The target is a peptidase S24/S26A/S26B/S26C domain-containing protein: MRVQYLGPALPEFLPQSIELDANLLSPMRYLVEVHDEAGVEGDVIEGDLLVVDESRPIQHDDLVIVQSEDALRVFRCHRMGGRLLLIPTVRPSESVFASAAECRGVVVHRARLAIS

The starting binder is a nanobody, numbered sequentially along its chain: QVQLVESGGGPVEAGGSLRLSCAASGRTSSFVSMAWFRQAPGKEREFLSVLFLANGATSIADSVKGRFTMSRDPAKITVYLQMNGLKPEDTAVYYCAAGNKLGAAGYGSASSVDDWGQGTQVTVSS

In silico complex, binder last:
């Protein structure tokens, strides 16, 4: 599942129709929008806004943002034998192991656009 | 292996304009932002502006707001700094910078920069 980078977690980068609690906006956080390959696994769908924290340690069952080439993608993270298994939200059978160096932060909040 | 190459510096009269360019080459896929800094003789590097590559959003330092504008070439990893109304105090070496930090804390500080260019001299005479 791909995500589009919107900018740092500052009010000027929020989509106009989405409201966030001010405590979610922090210097170590950034915003992405869920884009293409919209998944139905878990609670994440196309158009969702994700608040991502670069400074938070990755824990088991976190949603994490991973950078691969020019794309950012969201995965569910499982700890296995001291390694991180990245599970695609749409296609779990395509799970891969990754180093923490490829991870760009942990999803700490999801906001869903109200129908306009 | 990343290279940032600045160009467009040189002498200019007070009140004049210059447009600086920075072309990025090599392994640029991790860059999230590109920025301009300057360093006047005897001073620390001063943040001027940042551009976020994904959406083209910019932030400009208050000291040059209204005179300097940052932009990018949509087809490639090249950014520009348009400098208008130049003053003798704008004399400095101008540096292009690239960063891979996605949050706000990573773009306004020289210590957060991942890659630097070699710099281009701008000299503003009266």
């Amino acid at each position: 599942m791909r995500v589009q980078y919107l900018g740092p977690a500052l009010p000027e980068f929020l989509p106009q129709s989405i409201e966030l609690d001010a405590n979610l906006l922090s210097p170590m956080r950034y915003l992405v929008e869920v884009h293409d390959e919209a998944g139905v696994e878990g609670d994440v769908i196309e158009g969702d806004l994700l608040v991502v924290d670069e400074s938070r340690p990755i824990q088991h069952d976190d949603l994490v943002i991973v950078q691969s080439e020019d794309a950012l993608r969201v995965f569910r993270c499982h700890r296995m034998g001291g390694r991180l298994l990245l599970i695609p939200t749409v296609r779990p059978s395509e799970s891969v192991f990754a180093s923490a160096a490829e991870c760009r932060g942990v999803v700490v909040h999801r906001a869903r656009l109200a129908i306009s | 292996q990343v290279q940032l190459v600045e160009s467009g510096g040189g002498p200019v009269e007070a009140g004049g304009s210059l447009r600086l360019s920075c072309a990025a080459s090599g392994r640029t896929s991790s860059f999230v932002s590109m920025a301009w800094f300057r360093q006047a003789p005897g001073k620390e590097r001063e943040f001027l502006s940042v551009l976020f590559l994904a959406n083209g959003a910019t932030s400009i330092a208050d000291s040059v707001k209204g005179r300097f504008t940052m932009s990018r070439d949509p087809a490639k990893i090249t950014v520009y700094l348009q400098m208008n109304g130049l003053k003798p105090e704008d004399t400095a070496v101008y540096y292009c910078a690239a960063g891979n930090k996605l949050g706000a804390a990573g773009y306004g500080s020289a210590s957060s920069v991942d890659d630097w260019g070699q710099g281009t001299q701008v000299t503003v005479s009266s």

All structures and binding effects here are computed predictions, not laboratory measurements.

We begin with Tyr107Gly in the binder's CDR3, removing a ring that only grazes target Pro8 and Leu10. With this mutation in place, the binder is predicted to bind worse, so the starting design remains our baseline. No reliable bound arrangement emerges. Such light contact hardly explains the loss, though glycine may leave the loop too flexible.

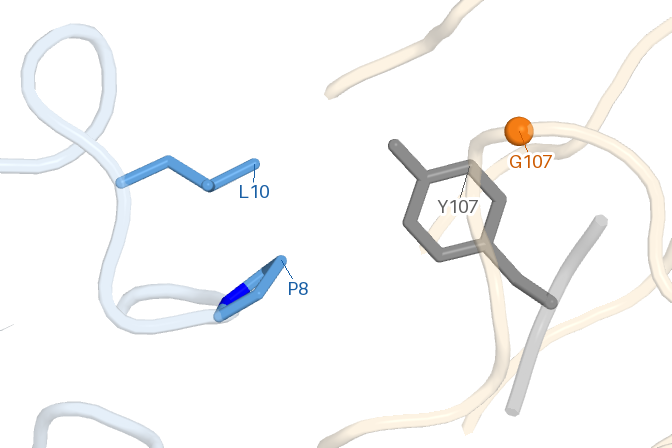
Tyr107Gly is overlaid on the earlier pose, with the old side chain gray, the new residue orange, and target Pro8 and Leu10 blue. Here and below, any dashes link polar atoms that lie close in one sampled model; the discussion ignores those that don't recur across predictions.

Next is Leu102Ile, also in CDR3. The leucine rests against target Tyr5, Tyr30 and Arg104, while its backbone hydrogen-bonds to Tyr5 and Glu54. The variant is expected to bind less strongly, and leucine stays. Its placement is uncertain; perhaps branching so near the backbone disturbs those bonds.

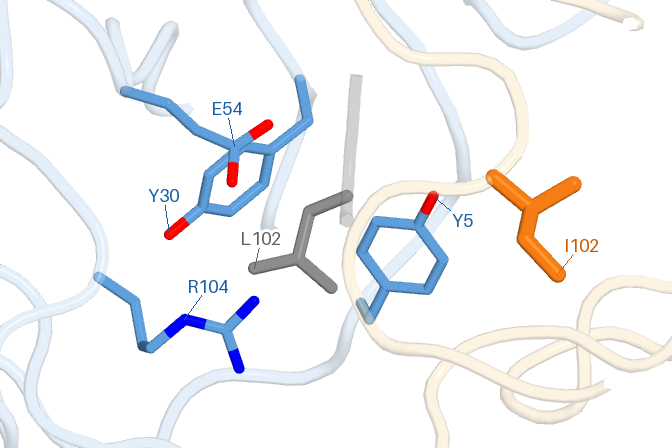
Leu102Ile is overlaid on the earlier pose beside target Tyr5, Tyr30, Glu54 and Arg104.

In CDR1, Val32Thr replaces a valine that brushes target Arg104. This mutation leaves predicted binding about as it is, and the baseline stands. Threonine brushes target Tyr5 instead, suggesting a peripheral site that tolerates a similarly sized polar group.

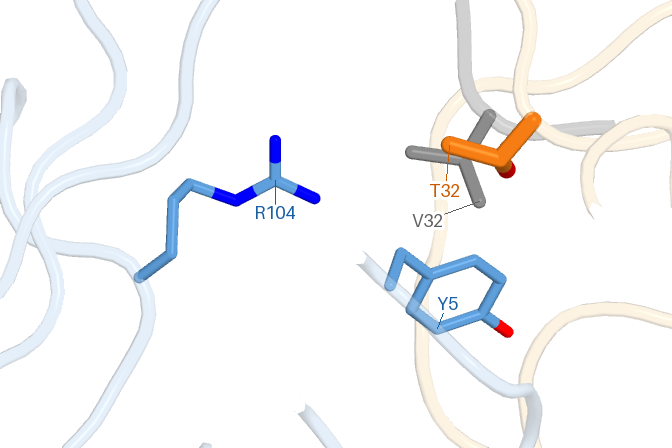
Val32Thr appears with target Tyr5 and Arg104.

Now Gly56Asp, Leu102Pro and Ala104Pro come together. Binder Gly56, in CDR2, has no stable contact, and Leu102 sits as before. Ala104 touches target Pro8 and Leu10 and hydrogen-bonds to Pro27, backbone to backbone. Computed binding is diminished, so none is kept. There is no dependable pose. Prolines could distort CDR3 and remove backbone hydrogen-bond donors, but we cannot single out one mutation.

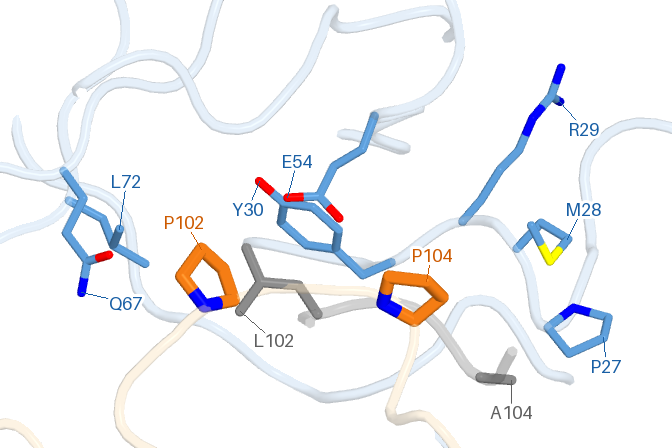
Leu102Pro and Ala104Pro appear with target residues including Pro27, Tyr30 and Glu54.

Leu102Phe puts an aromatic ring where leucine meets target Tyr5, Tyr30 and Arg104. With phenylalanine in place, the binder is predicted to bind better and becomes the baseline. The residue keeps its contacts and also reaches target Leu72, so it probably fills the site more fully. Elsewhere, binder Ser59 gains a hydrogen bond to target Glu12, while binder Ala104 leaves target Pro8.

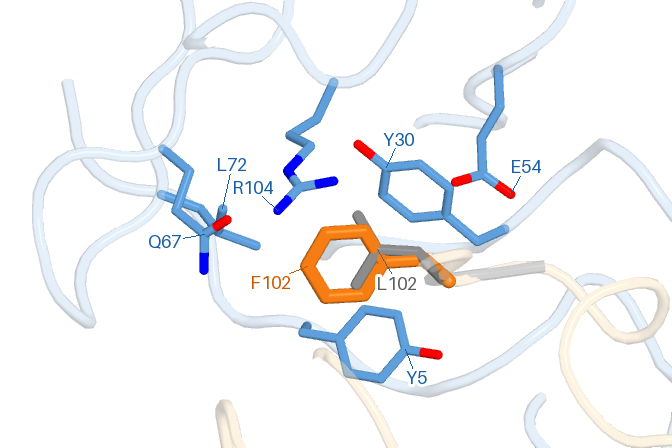
Leu102Phe appears with target Tyr5, Tyr30, Glu54, Gln67, Leu72 and Arg104.

Consider Phe102Trp, Gly103Leu and Ala105Gln together. Beside that phenylalanine, the backbone of binder Gly103 hydrogen-bonds to target Glu54, and Ala105 holds target Pro27 through packing and backbone hydrogen bonding. This variant is expected to bind far less strongly and is dropped. It finds no convincing placement, possibly because the combined bulk crowds CDR3 off the surface.

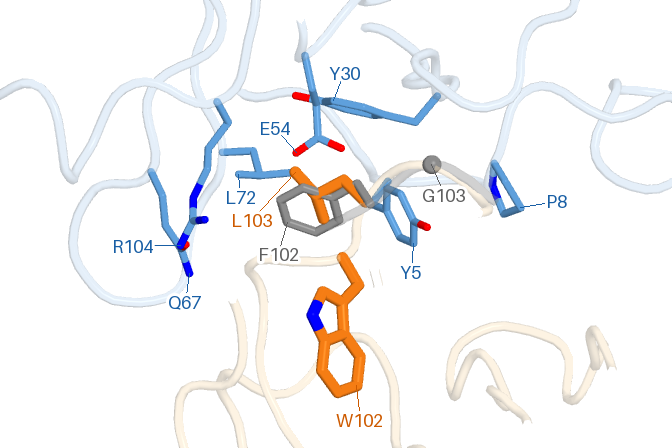
Phe102Trp and Gly103Leu appear with target residues including Tyr5, Tyr30 and Glu54.

Gly103Lys alone changes the glycine bonded to target Glu54. The mutation greatly weakens predicted binding, so glycine stays. Lysine lies against target Met28, but the backbones of binder residues 102 and 103 both lose Glu54. Binder Ser59 and Tyr107 also lose contacts, although Ala104 gains packing against target Pro8 and Pro27. Making room for a side chain seems to shift the loop.

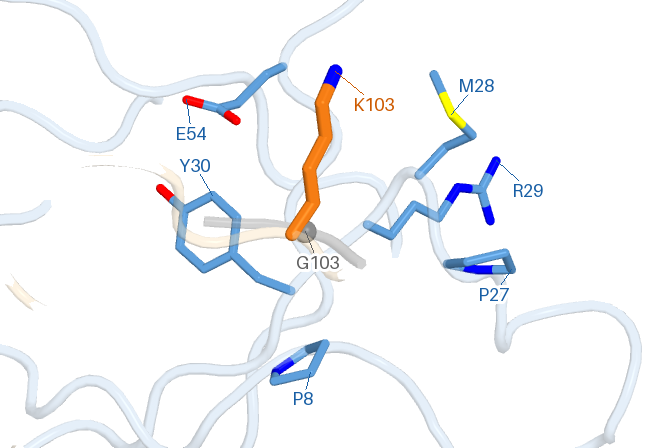
Gly103Lys appears with target Pro8, Pro27, Met28, Arg29, Tyr30 and Glu54.

Over in CDR2, Phe52Val replaces a ring touching target Tyr5, Pro8 and Phe13. For this variant, modelled binding is diminished, and we keep the baseline. Valine retains Tyr5 and Phe13 but misses Pro8, probably for lack of reach. New packing by binder Val32 and Ala104 apparently does not compensate.

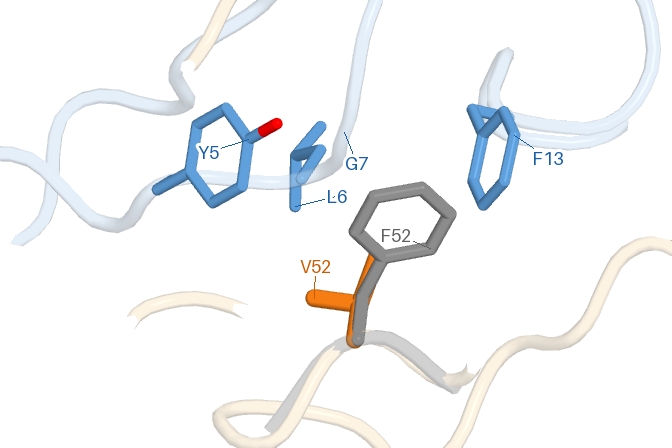
Phe52Val appears with target Tyr5, Leu6, Gly7 and Phe13, the old binder overlaid on the new pose.

Gly103Gln gives an uncharged side chain to the binder residue whose backbone meets target Glu54. With glutamine in place, predicted binding is far worse, and the baseline holds. No trustworthy pose results. Since lysine also fares badly, bulk or backbone geometry is a likelier cause than charge.

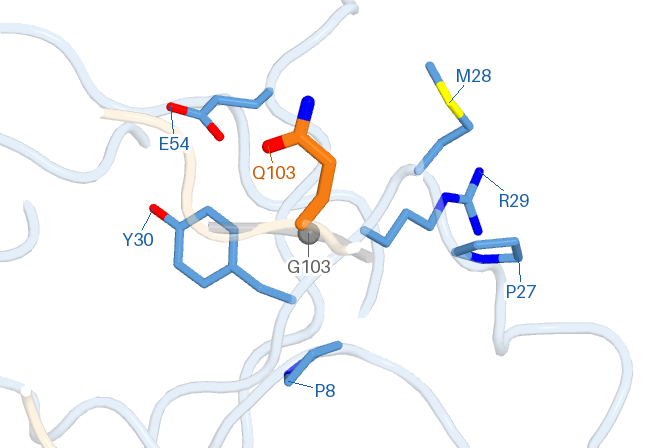
Gly103Gln appears with target Pro8, Pro27, Met28, Arg29, Tyr30 and Glu54.

Phe52His, Phe102Pro and Gly103Ala change both binder rings that lean on target Tyr5, along with that same glycine. The variant is expected to bind much less strongly and is set aside. Its position on the target is unresolved. Lost hydrophobic packing and a constrained CDR3 could both contribute.

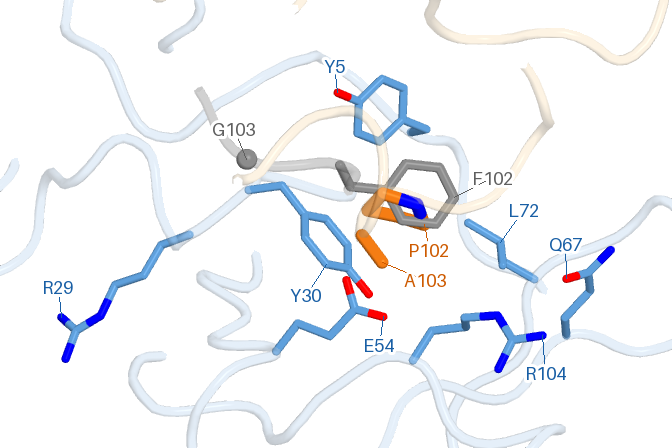
Phe102Pro and Gly103Ala appear with target residues including Tyr5, Tyr30 and Glu54.

Tyr107Trp enlarges a binder ring that, in the current baseline, rests on target Pro8. This mutation weakens computed binding, so tyrosine stays. Tryptophan makes no lasting contact, and binder Ser59 loses target Glu12, though binder Ala105 picks up target Met28. The larger ring may simply not fit where tyrosine does.

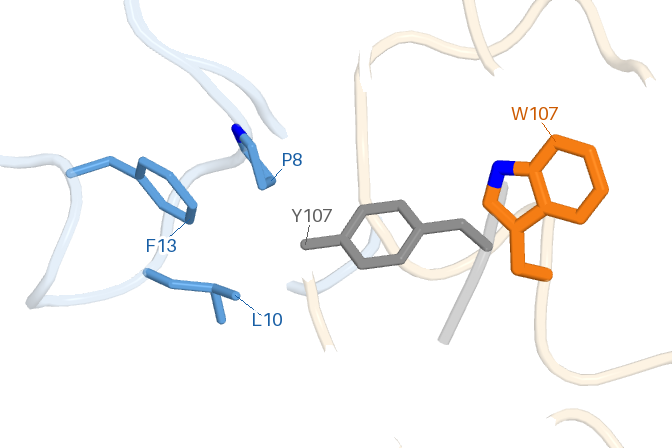
Tyr107Trp appears with target Pro8, Leu10 and Phe13.

Ala54Leu lengthens a CDR2 side chain that touches target Tyr5. Here predicted binding is enhanced, and the variant becomes our baseline. Leucine keeps Tyr5 and extends to target Asp70 and Leu72, probably burying surface that alanine cannot reach.

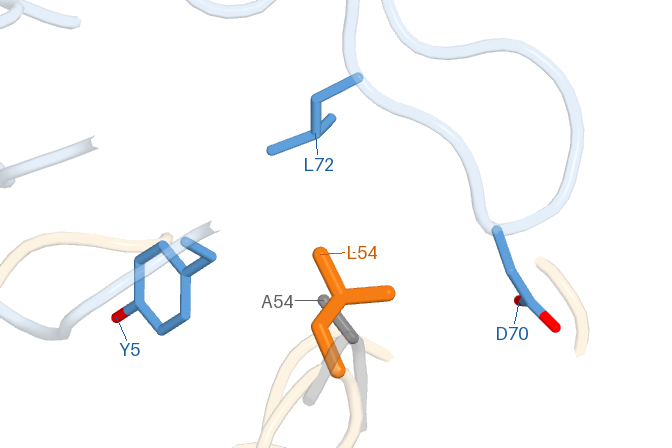
Ala54Leu appears with target Tyr5, Asp70 and Leu72.

Ala104Leu makes the same substitution in CDR3, where alanine touches target Leu10 and pairs with the backbone of Pro27. With leucine here, the binder is predicted to bind far worse, and alanine stays. No clear bound arrangement appears. That close backbone pairing may leave little room for a large side chain.

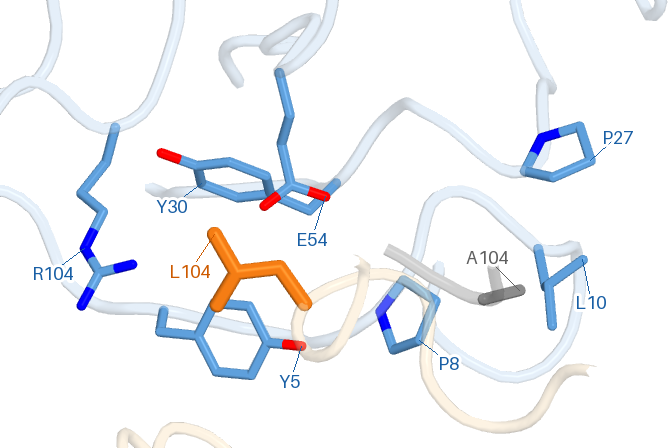
Ala104Leu is overlaid on the earlier pose, with target residues including Pro8, Leu10 and Pro27.

Now take Ser30Met, Phe102Ala and Gly103Ala. Binder Ser30, in CDR1, skims target Arg104; Phe102 contacts target Tyr5, Tyr30, Leu72 and Arg104; and Gly103 bonds to target Glu54. The variant is expected to bind far less strongly and is discarded. Met30 finds no stable partner. Both alanines keep their backbone bonds, and Ala103 touches target Met28 and Arg29, but Ala102 loses Leu72 and Arg104, while binder Leu54 loses target Asp70. Reduced packing may contribute, though the mutations' effects cannot be separated.

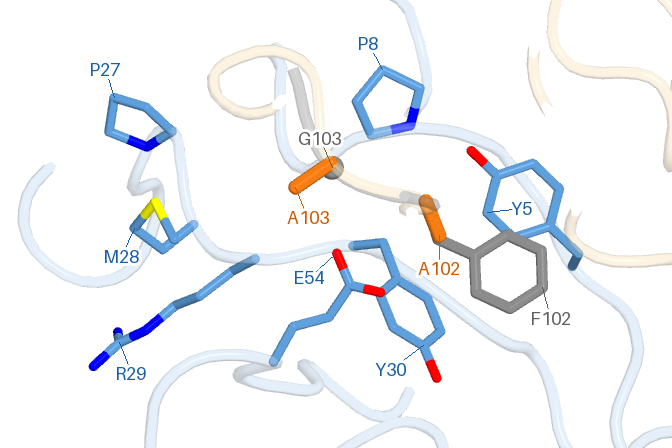
Phe102Ala and Gly103Ala appear with target residues including Tyr5, Met28, Arg29 and Glu54.

Ala57Val, Lys101Ser and Gly108Lys span CDR2 and CDR3. Binder Ala57 touches target Phe13, Lys101 grazes target Glu54, and Gly108 has no consistent partner. Together these mutations strengthen predicted binding, and all are kept. Val57 stays on Phe13, Ser101 hydrogen-bonds to Glu54, and Lys108 brushes target Leu10, while binder Gly103 loses its bond to Glu54. The serine's bond or fuller valine packing could help, but neither is tested alone.

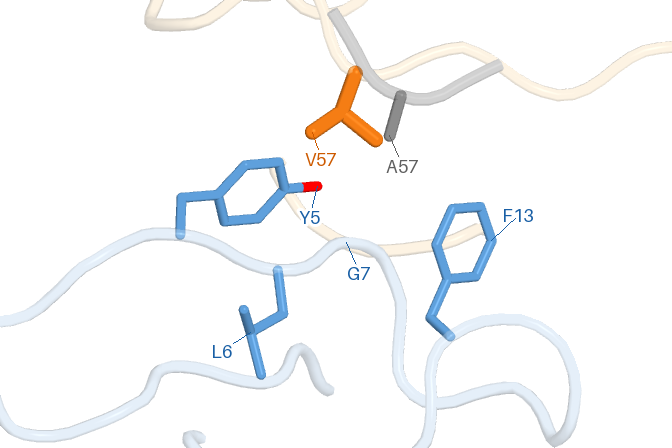
Ala57Val appears with target Tyr5, Leu6, Gly7 and Phe13.

That variant is the best overall, carrying Ala54Leu, Ala57Val, Lys101Ser, Leu102Phe and Gly108Lys. Its interface is confidently modelled, and it is predicted to bind far better than the starting design.

Its sequence is: QVQLVESGGGPVEAGGSLRLSCAASGRTSSFVSMAWFRQAPGKEREFLSVLFLLNGVTSIADSVKGRFTMSRDPAKITVYLQMNGLKPEDTAVYYCAAGNSFGAAGYKSASSVDDWGQGTQVTVSS

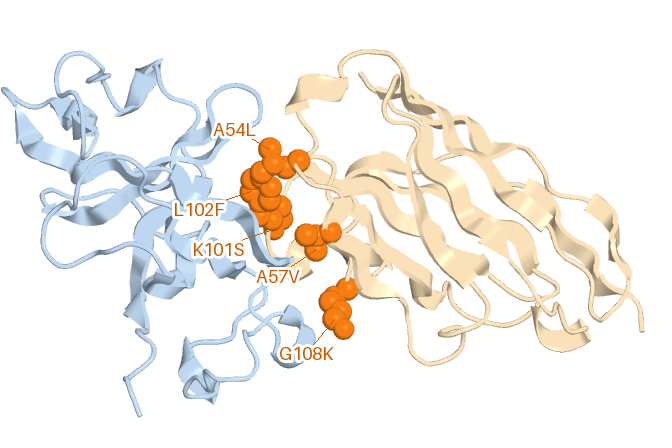
The final complex shows the target in pale blue, the binder in pale orange, and side chains changed from the start as orange spheres.

So what does this target want? The predictions favor hydrophobic packing from CDR2 and CDR3 around target Tyr5, Pro8, Tyr30 and Leu72. On the binder, that means phenylalanine at 52 and 102, leucine at 54 and tyrosine at 107. Binder Val57 against target Phe13 and Ser101 bonded to target Glu54 fit too, although they are supported only as a group with Lys108. Binder Asn55 and Ser59 add hydrogen bonds to the target's Tyr5 backbone and Glu12.

The predictions also favor small residues where CDR3's backbone meets target Glu54 and Pro27: glycine at 103, alanine at 104 and, less certainly, alanine at 105. Glycine probably matters for its size or flexibility, since the best design does without its hydrogen bond. They argue against bulk at 103 or 104, isoleucine at 102, valine at 52, and glycine or tryptophan at 107. Prolines in CDR3 also look unfavorable, though they appear only alongside other mutations.